Mutations in an antibody Fv against the head-tail adaptor

The target is the head-tail adaptor: MSTFTILKYDKTGKRNSLGQIIHDFQESSTFDGWIDFLGGEESNAQNAITADSTHIIITFETSLEISISDRVRFKDRDYEVTYVDNPMELDDHLEIFLKAVG

The starting Fv is: VH: EVQLVESGGGLVQPGRSLRLSCTASGFTFSNEIMSWVRQAPGKGLEWVAEILPKKLFLHTEYAESVKGRFTISRDDSKSIVYLQMNSLRTEDTALYYCTRATDRKKSGEPGRYLFMDVWGKGTTVTVSS VL: DIQMTQSPSSVSASVGDRVTITCRASQSISYSLNWYQQKPGKAPKLLIYAADELESGVPSRFSGSGSGTDFTLTISSLQPEDFASYFCQQSLESPYTFGGGTKVEME

A model of the two together, with the target as the first chain:
Amino acid sequence: MSTFTILKYDKTGKRNSLGQIIHDFQESSTFDGWIDFLGGEESNAQNAITADSTHIIITFETSLEISISDRVRFKDRDYEVTYVDNPMELDDHLEIFLKAVG
Amino acid sequence: EVQLVESGGGLVQPGRSLRLSCTASGFTFSNEIMSWVRQAPGKGLEWVAEILPKKLFLHTEYAESVKGRFTISRDDSKSIVYLQMNSLRTEDTALYYCTRATDRKKSGEPGRYLFMDVWGKGTTVTVSS
Amino acid sequence: DIQMTQSPSSVSASVGDRVTITCRASQSISYSLNWYQQKPGKAPKLLIYAADELESGVPSRFSGSGSGTDFTLTISSLQPEDFASYFCQQSLESPYTFGGGTKVEME
Repeated sequence: MSTFTILKYDKTGKRNSLGQIIHDFQESSTFDGWIDFLGGEESNAQNAITADSTHIIITFETSLEISISDRVRFKDRDYEVTYVDNPMELDDHLEIFLKAVG
Repeated sequence: EVQLVESGGGLVQPGRSLRLSCTASGFTFSNEIMSWVRQAPGKGLEWVAEILPKKLFLHTEYAESVKGRFTISRDDSKSIVYLQMNSLRTEDTALYYCTRATDRKKSGEPGRYLFMDVWGKGTTVTVSS
Repeated sequence: DIQMTQSPSSVSASVGDRVTITCRASQSISYSLNWYQQKPGKAPKLLIYAADELESGVPSRFSGSGSGTDFTLTISSLQPEDFASYFCQQSLESPYTFGGGTKVEME
């Protein structure tokens, strides 16, 4: 099991040369779970949204506030959230689908 | 009654293989995280591996000391978890416990906390020339 | 990996004594700390999870405290059946490392 950081797009408190507030992905909160690499067949077989996913995180933290607008940081790498699923709405676990950011 | 019974331990030479089995009863095995913990003679406890249930993609994790040599697997139809141990070394000599891991919330805190609530009696593996 | 430093390695005590065992993590683990009891020739048994939550069936003389890096197991009045080894374990991140253990033995 590993610890992951949620990044939320928000104000940085900095301004660019035009005086505009700079927005960027900021560290928000952490959660625990397991990360796995998606096999080619399974990542391709789901649907258009999950077809781009390279990784999945499984977490028991079912009340976690995470959405497709967020990113996840793990071991100094950032991932885009492509899909968040609560299978059968049972509140047993969340499946967080990720795509690696370049 | 919740019970875990390990088997398959024995004396083997370095470089050989051994497969441990753990038979579970008294709970819904297919829903649970299973793991192996070992204890060298007169020493402390060392976590070895875990396997998550099929609904959690059969995800596996290993201690660095056994990664690439040991494989954890499960057969939900038989309620058995296995540890395949290849390329055994003398430092793998230990009593190997099968464990069930579970998680609970803590009142007033976010998140869930993992722990091993059921242990078998262990099976002894001796790796010696 | 998160290192768990447990102290003391052994303690000699008498029935009725208060016994305190400490565990320190090399980095913050929040409340992800478990305590196990192991009697000679037996498997470990869970006593406490999430730093201070008592497992069902465990006597109330056992208590846990702490968060972050410093944790304590206390036996308020030692009983004859409490002579055993005690191990802490962090369960925040794999590998779920154990402390080196504390042997509580009869004085």

All structures and binding outcomes here are computed predictions, and none comes from an experiment.

The first trial is L56Y in CDR-H2 of the heavy chain (HC), with each chain numbered sequentially. The leucine rests against target I58, F60 and H93. With tyrosine, the Fv is predicted to bind far worse, so the starting design remains the baseline. The variant cannot be placed reliably on the target, which leaves no contacts to read, but a long, rigid ring may not fit where leucine does.

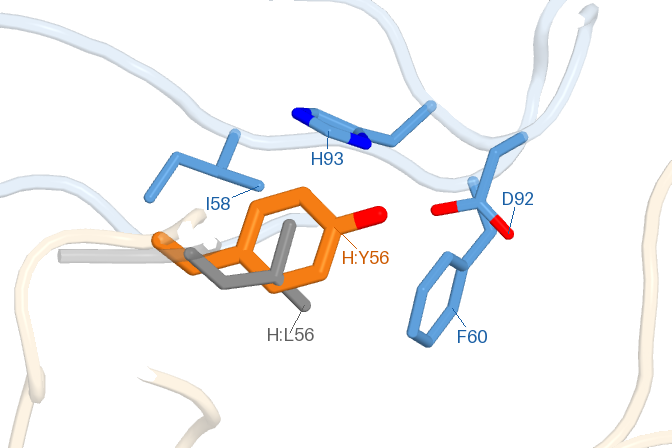
HC L56Y overlaid on the earlier design's pose, with the old side chain in gray, the new one in orange, and target I58, F60, D92 and H93 in blue. Here and below, any dashes link polar atoms that lie close in one sampled model; a bond that most other predictions lack is treated as absent in the text.

Trial 2 makes S94G in CDR-L3 of the light chain (LC), where the serine hydrogen-bonds to the backbone of target M1, partly through its own backbone. Predicted binding is worse, and serine stays. Again the binding geometry is uncertain. Glycine has no hydroxyl, and its flexibility probably loosens the backbone pairing with the target's N-terminus.

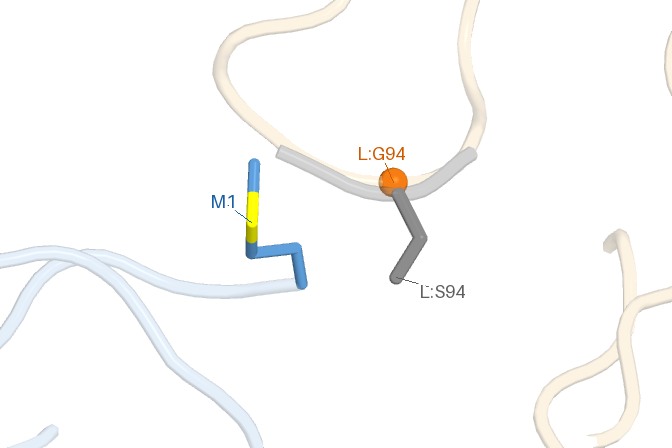
LC S94G beside target M1.

Trial 3 is HC G111R in CDR-H3, at a glycine that only grazes target E61. This variant is predicted to bind better and becomes the baseline. The arginine forms a salt bridge with target D32, so the gain likely comes from bringing a positive charge to a carboxylate that glycine cannot reach.

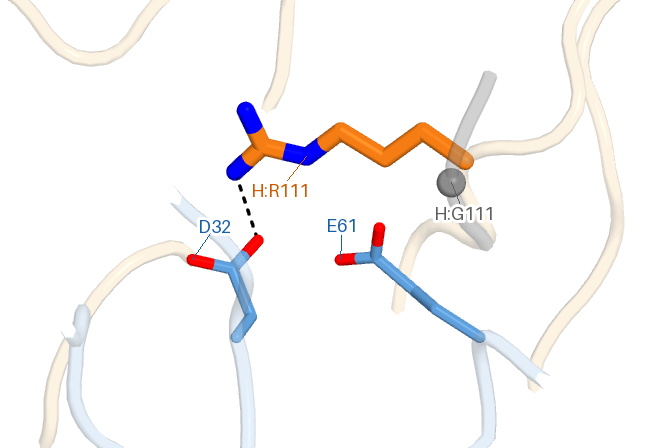
HC G111R with target D32 and E61.

Next door, trial 4 makes HC R112F, replacing an arginine that lies against target F60. The Fv is predicted to bind better, and the mutation is carried forward. Phenylalanine keeps the F60 contact and extends to target M1, D32 and W34, while HC P110 settles against target E61. This largely nonpolar patch seems better served by an aromatic ring than by a charged group that is costly to bury.

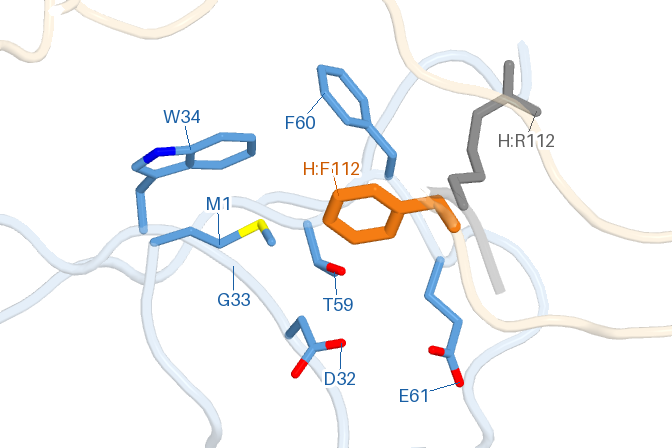
HC R112F among target M1, D32, G33, W34, T59, F60 and E61.

In trial 5, HC P110T replaces the proline now touching target E61. Predicted binding is about the same, and the baseline keeps proline. Threonine only brushes target E61 and S63, which suggests that the proline's contact is worth little.

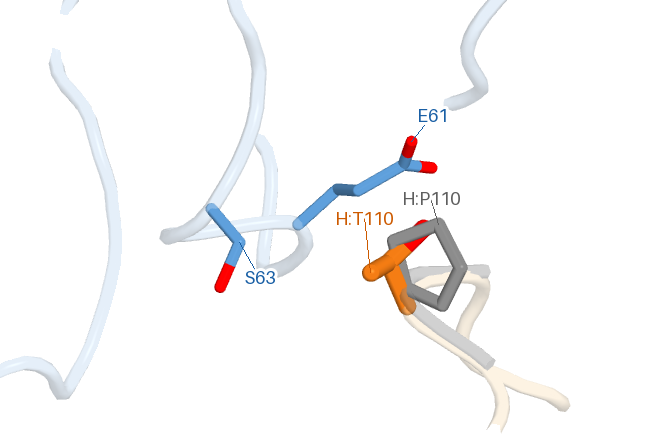
HC P110T near target E61 and S63.

Trial 6 is HC D103A, at a CDR-H3 aspartate that sits against target F60. The alanine variant is predicted to bind better and takes over as the baseline. It touches the same F60, so no new partner explains the gain. The likely benefit is removing a carboxylate from beside a hydrophobic ring, where it would give up water for little in return.

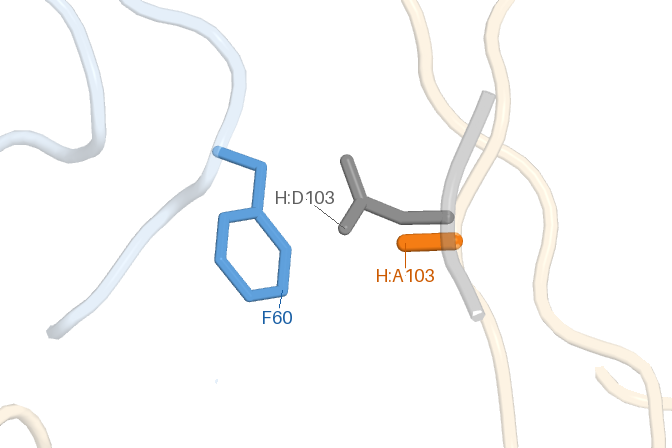
HC D103A against target F60.

Trial 7, HC F112R, puts arginine back in place of the ring that contacts target M1, D32, W34 and F60. The result is predicted to bind worse, so phenylalanine is retained. Arginine holds on to F60 alone, and neighboring HC R111 loses the hydrogen bonds that it makes in the current baseline to the side chain and backbone of target T30. The ring appears both to cover the patch and to help position its neighbor.

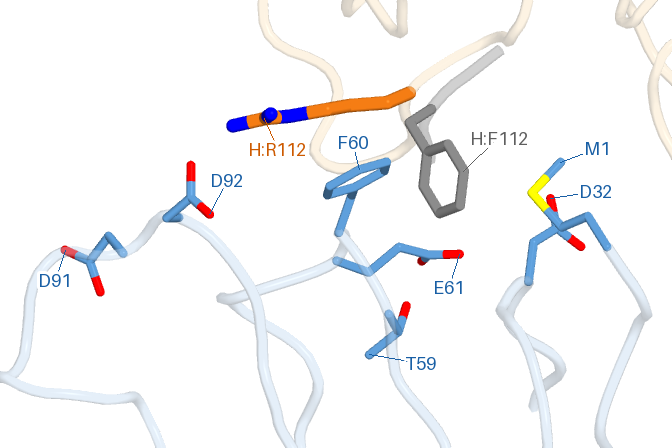
HC F112R with target M1, D32, T59, F60, E61, D91 and D92.

Trial 8 repeats HC P110T, now with HC A103 present and the proline still resting on target E61. The variant is predicted to bind about as well as the baseline and is not kept. As before, threonine makes only glancing contact with target E61 and S63, so this tolerance holds in both backgrounds.

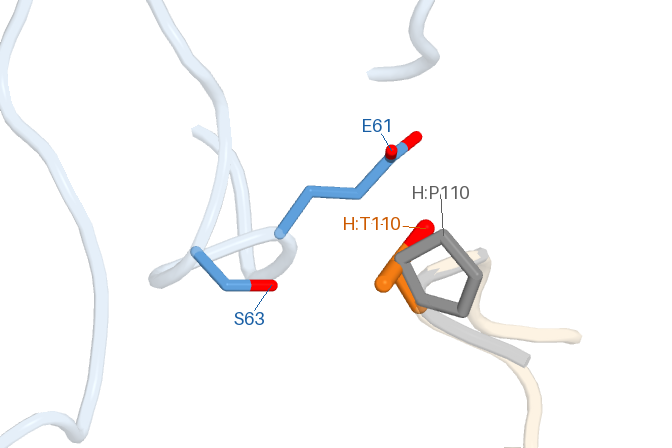
HC P110T alongside target E61 and S63.

Back in CDR-H2, trial 9 makes HC F57H, where phenylalanine lies across target I56, I58 and E95. There is little change in predicted binding, and the baseline stands. Histidine keeps the I58 and E95 contacts, gives up I56 and adds a hydrogen bond to E95. The polar gain plausibly offsets the lost hydrophobic contact.

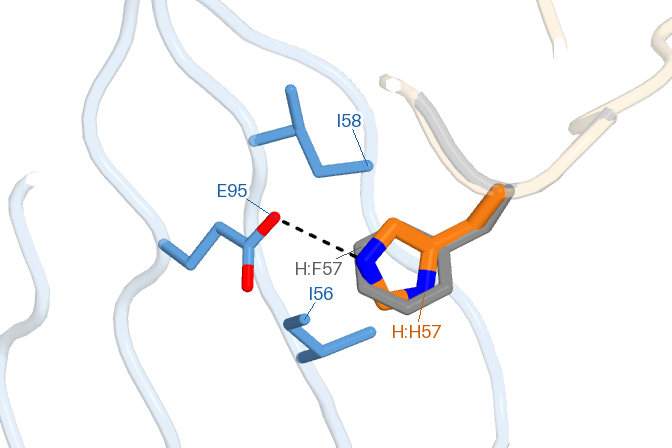
HC F57H with target I56, I58 and E95.

Trial 10 is HC K55Y, at a CDR-H2 lysine that forms a salt bridge with target D92. The two versions are predicted to bind similarly, so lysine stays. Tyrosine hydrogen-bonds to D92 and leans on target H93, while HC R111 loses its bond to the backbone of target T30. This looks like an even exchange, and it suggests that a positive charge is not essential here.

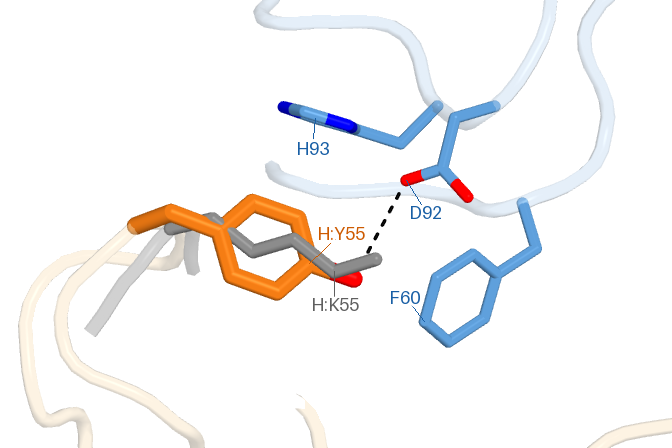
HC K55Y near target F60, D92 and H93.

Trial 11 makes LC E93P in CDR-L3, at a glutamate that only skims target M1 and S2. Predicted binding holds level, and the mutation is left behind. Proline lightly touches M1, and adjacent LC L92 now meets target M1, S2 and D32. These added contacts bring no clear benefit, for reasons the structure does not make obvious.

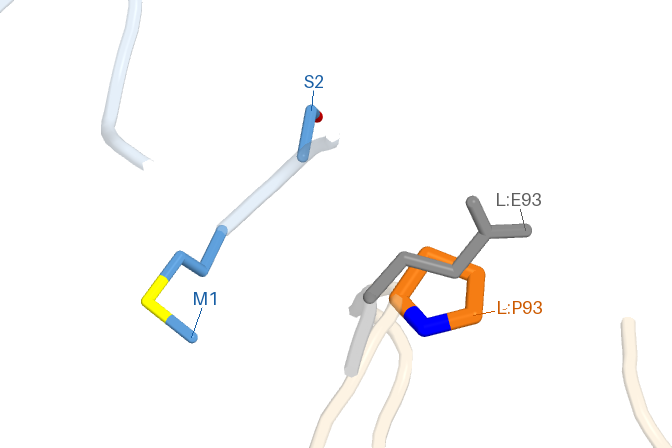
LC E93P beside target M1 and S2.

Trial 12 is HC L52F, at a CDR-H2 leucine nestled against target W34. The Fv is predicted to bind worse, and leucine is kept. Phenylalanine still reaches W34, but HC I33 loses its contact with that tryptophan and HC L56 comes away from target I58. The bigger ring probably crowds a closely fitted cluster and displaces its neighbors.

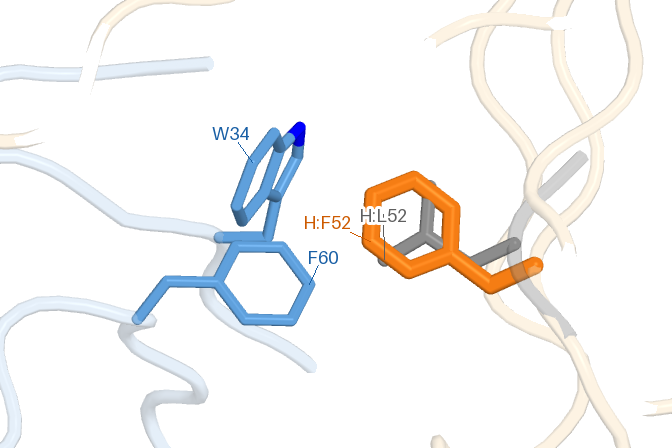
HC L52F with target W34 and F60.

In trial 13, HC A103Y replaces the alanine that touches target F60. Tyrosine is predicted to bind about equally well, leaving alanine in the baseline. The new ring also contacts F60, and hydrogen bonds appear from HC K105 to the F60 backbone and from LC E93 to target T3, without a net gain. Since small and large neutral residues fare alike here, the improvement over aspartate more likely reflects charge than size.

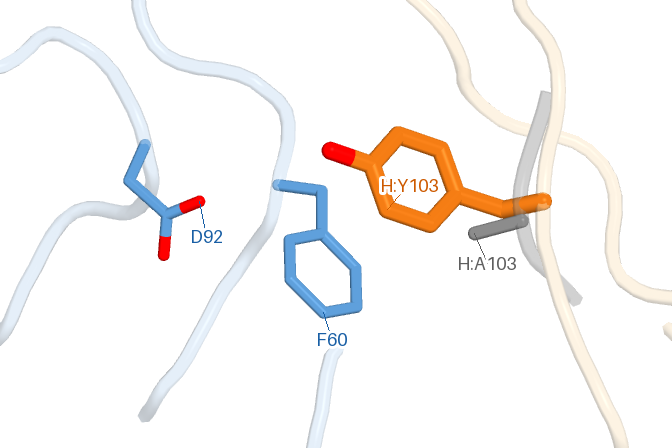
HC A103Y near target F60 and D92.

Trial 14 makes HC K106R, at a CDR-H3 lysine with no lasting contact with the target. Predicted binding is essentially unchanged, and the lysine remains. Arginine finds no stable partner either, as one might expect of a charge-preserving swap away from the interface.

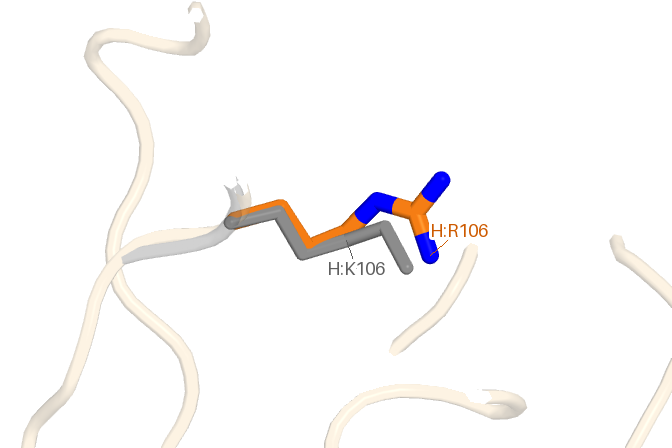
HC K106R, with no target residue near enough to be shown.

Trial 15 is HC R111L, replacing the arginine that pairs with target D32 and hydrogen-bonds to target T30. With leucine the design is predicted to bind worse, so arginine stays. Leucine rests on target E61 and makes none of those polar interactions. Both glycine and leucine fall short of arginine, which points to a need for charge and hydrogen-bond donors more than bulk.

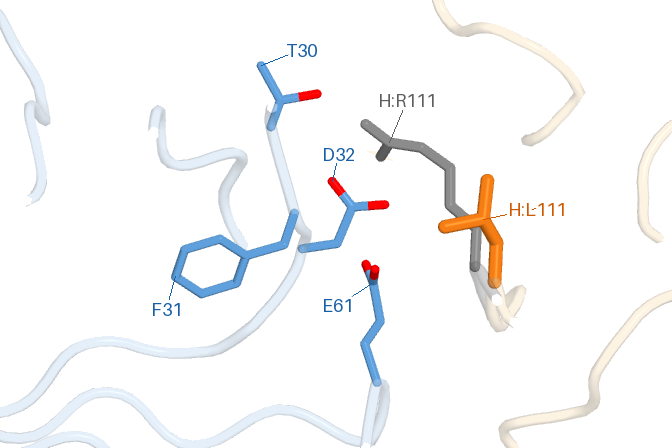
HC R111L with target T30, F31, D32 and E61.

Trial 16 makes HC L56R, at the leucine seated against target I58, F60 and H93. This variant is predicted to bind worse and is set aside. Arginine still touches I58 and H93 but loses F60. Taken with the tyrosine result, this suggests a site suited to a compact nonpolar side chain and less accepting of longer, more polar ones.

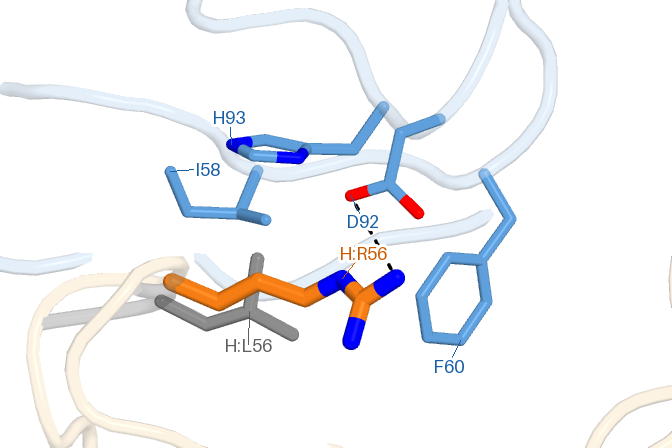
HC L56R among target I58, F60, D92 and H93.

The best design overall is the baseline set in trial 6, carrying HC D103A, G111R and R112F. It is predicted to bind far better than the starting Fv, and its interface is modelled with confidence.

Its sequence is: VH: EVQLVESGGGLVQPGRSLRLSCTASGFTFSNEIMSWVRQAPGKGLEWVAEILPKKLFLHTEYAESVKGRFTISRDDSKSIVYLQMNSLRTEDTALYYCTRATARKKSGEPRFYLFMDVWGKGTTVTVSS VL: DIQMTQSPSSVSASVGDRVTITCRASQSISYSLNWYQQKPGKAPKLLIYAADELESGVPSRFSGSGSGTDFTLTISSLQPEDFASYFCQQSLESPYTFGGGTKVEME

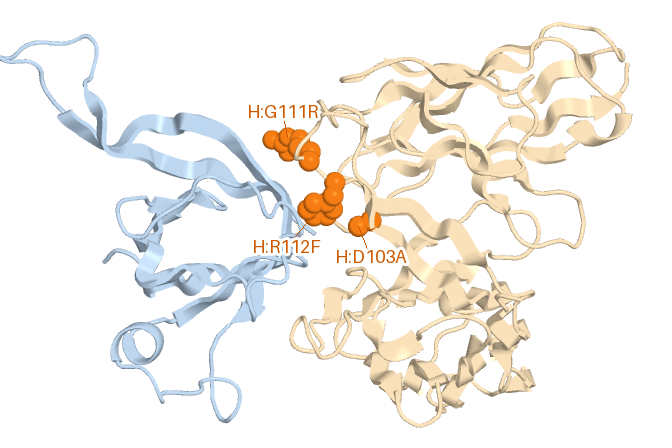
The final complex, with the target in pale blue, the Fv in pale orange, and the side chains from HC D103A, G111R and R112F as orange spheres.

Against this target, the predictions favor a binder that covers the hydrophobic surface around target W34, I58 and F60 with well-fitted nonpolar side chains. That means an aromatic ring at HC 112, leucines at HC 52 and 56, and an uncharged residue at HC 103. At the edges they favor arginine at HC 111, reaching target D32 and T30, and serine at LC 94, holding the backbone of target M1. HC I33, E50, H59 and E61 and LC Y96 also contact the target in the model, but no trial tests them.

There is latitude at HC 55, 57, 106 and 110 and at LC 93, at least for the mutations tried. What the predictions disfavor is charge against target F60, whether from HC 56, 103 or 112, along with larger rings at HC 52 or 56, glycine at LC 94, and a residue at HC 111 that cannot make the polar contacts.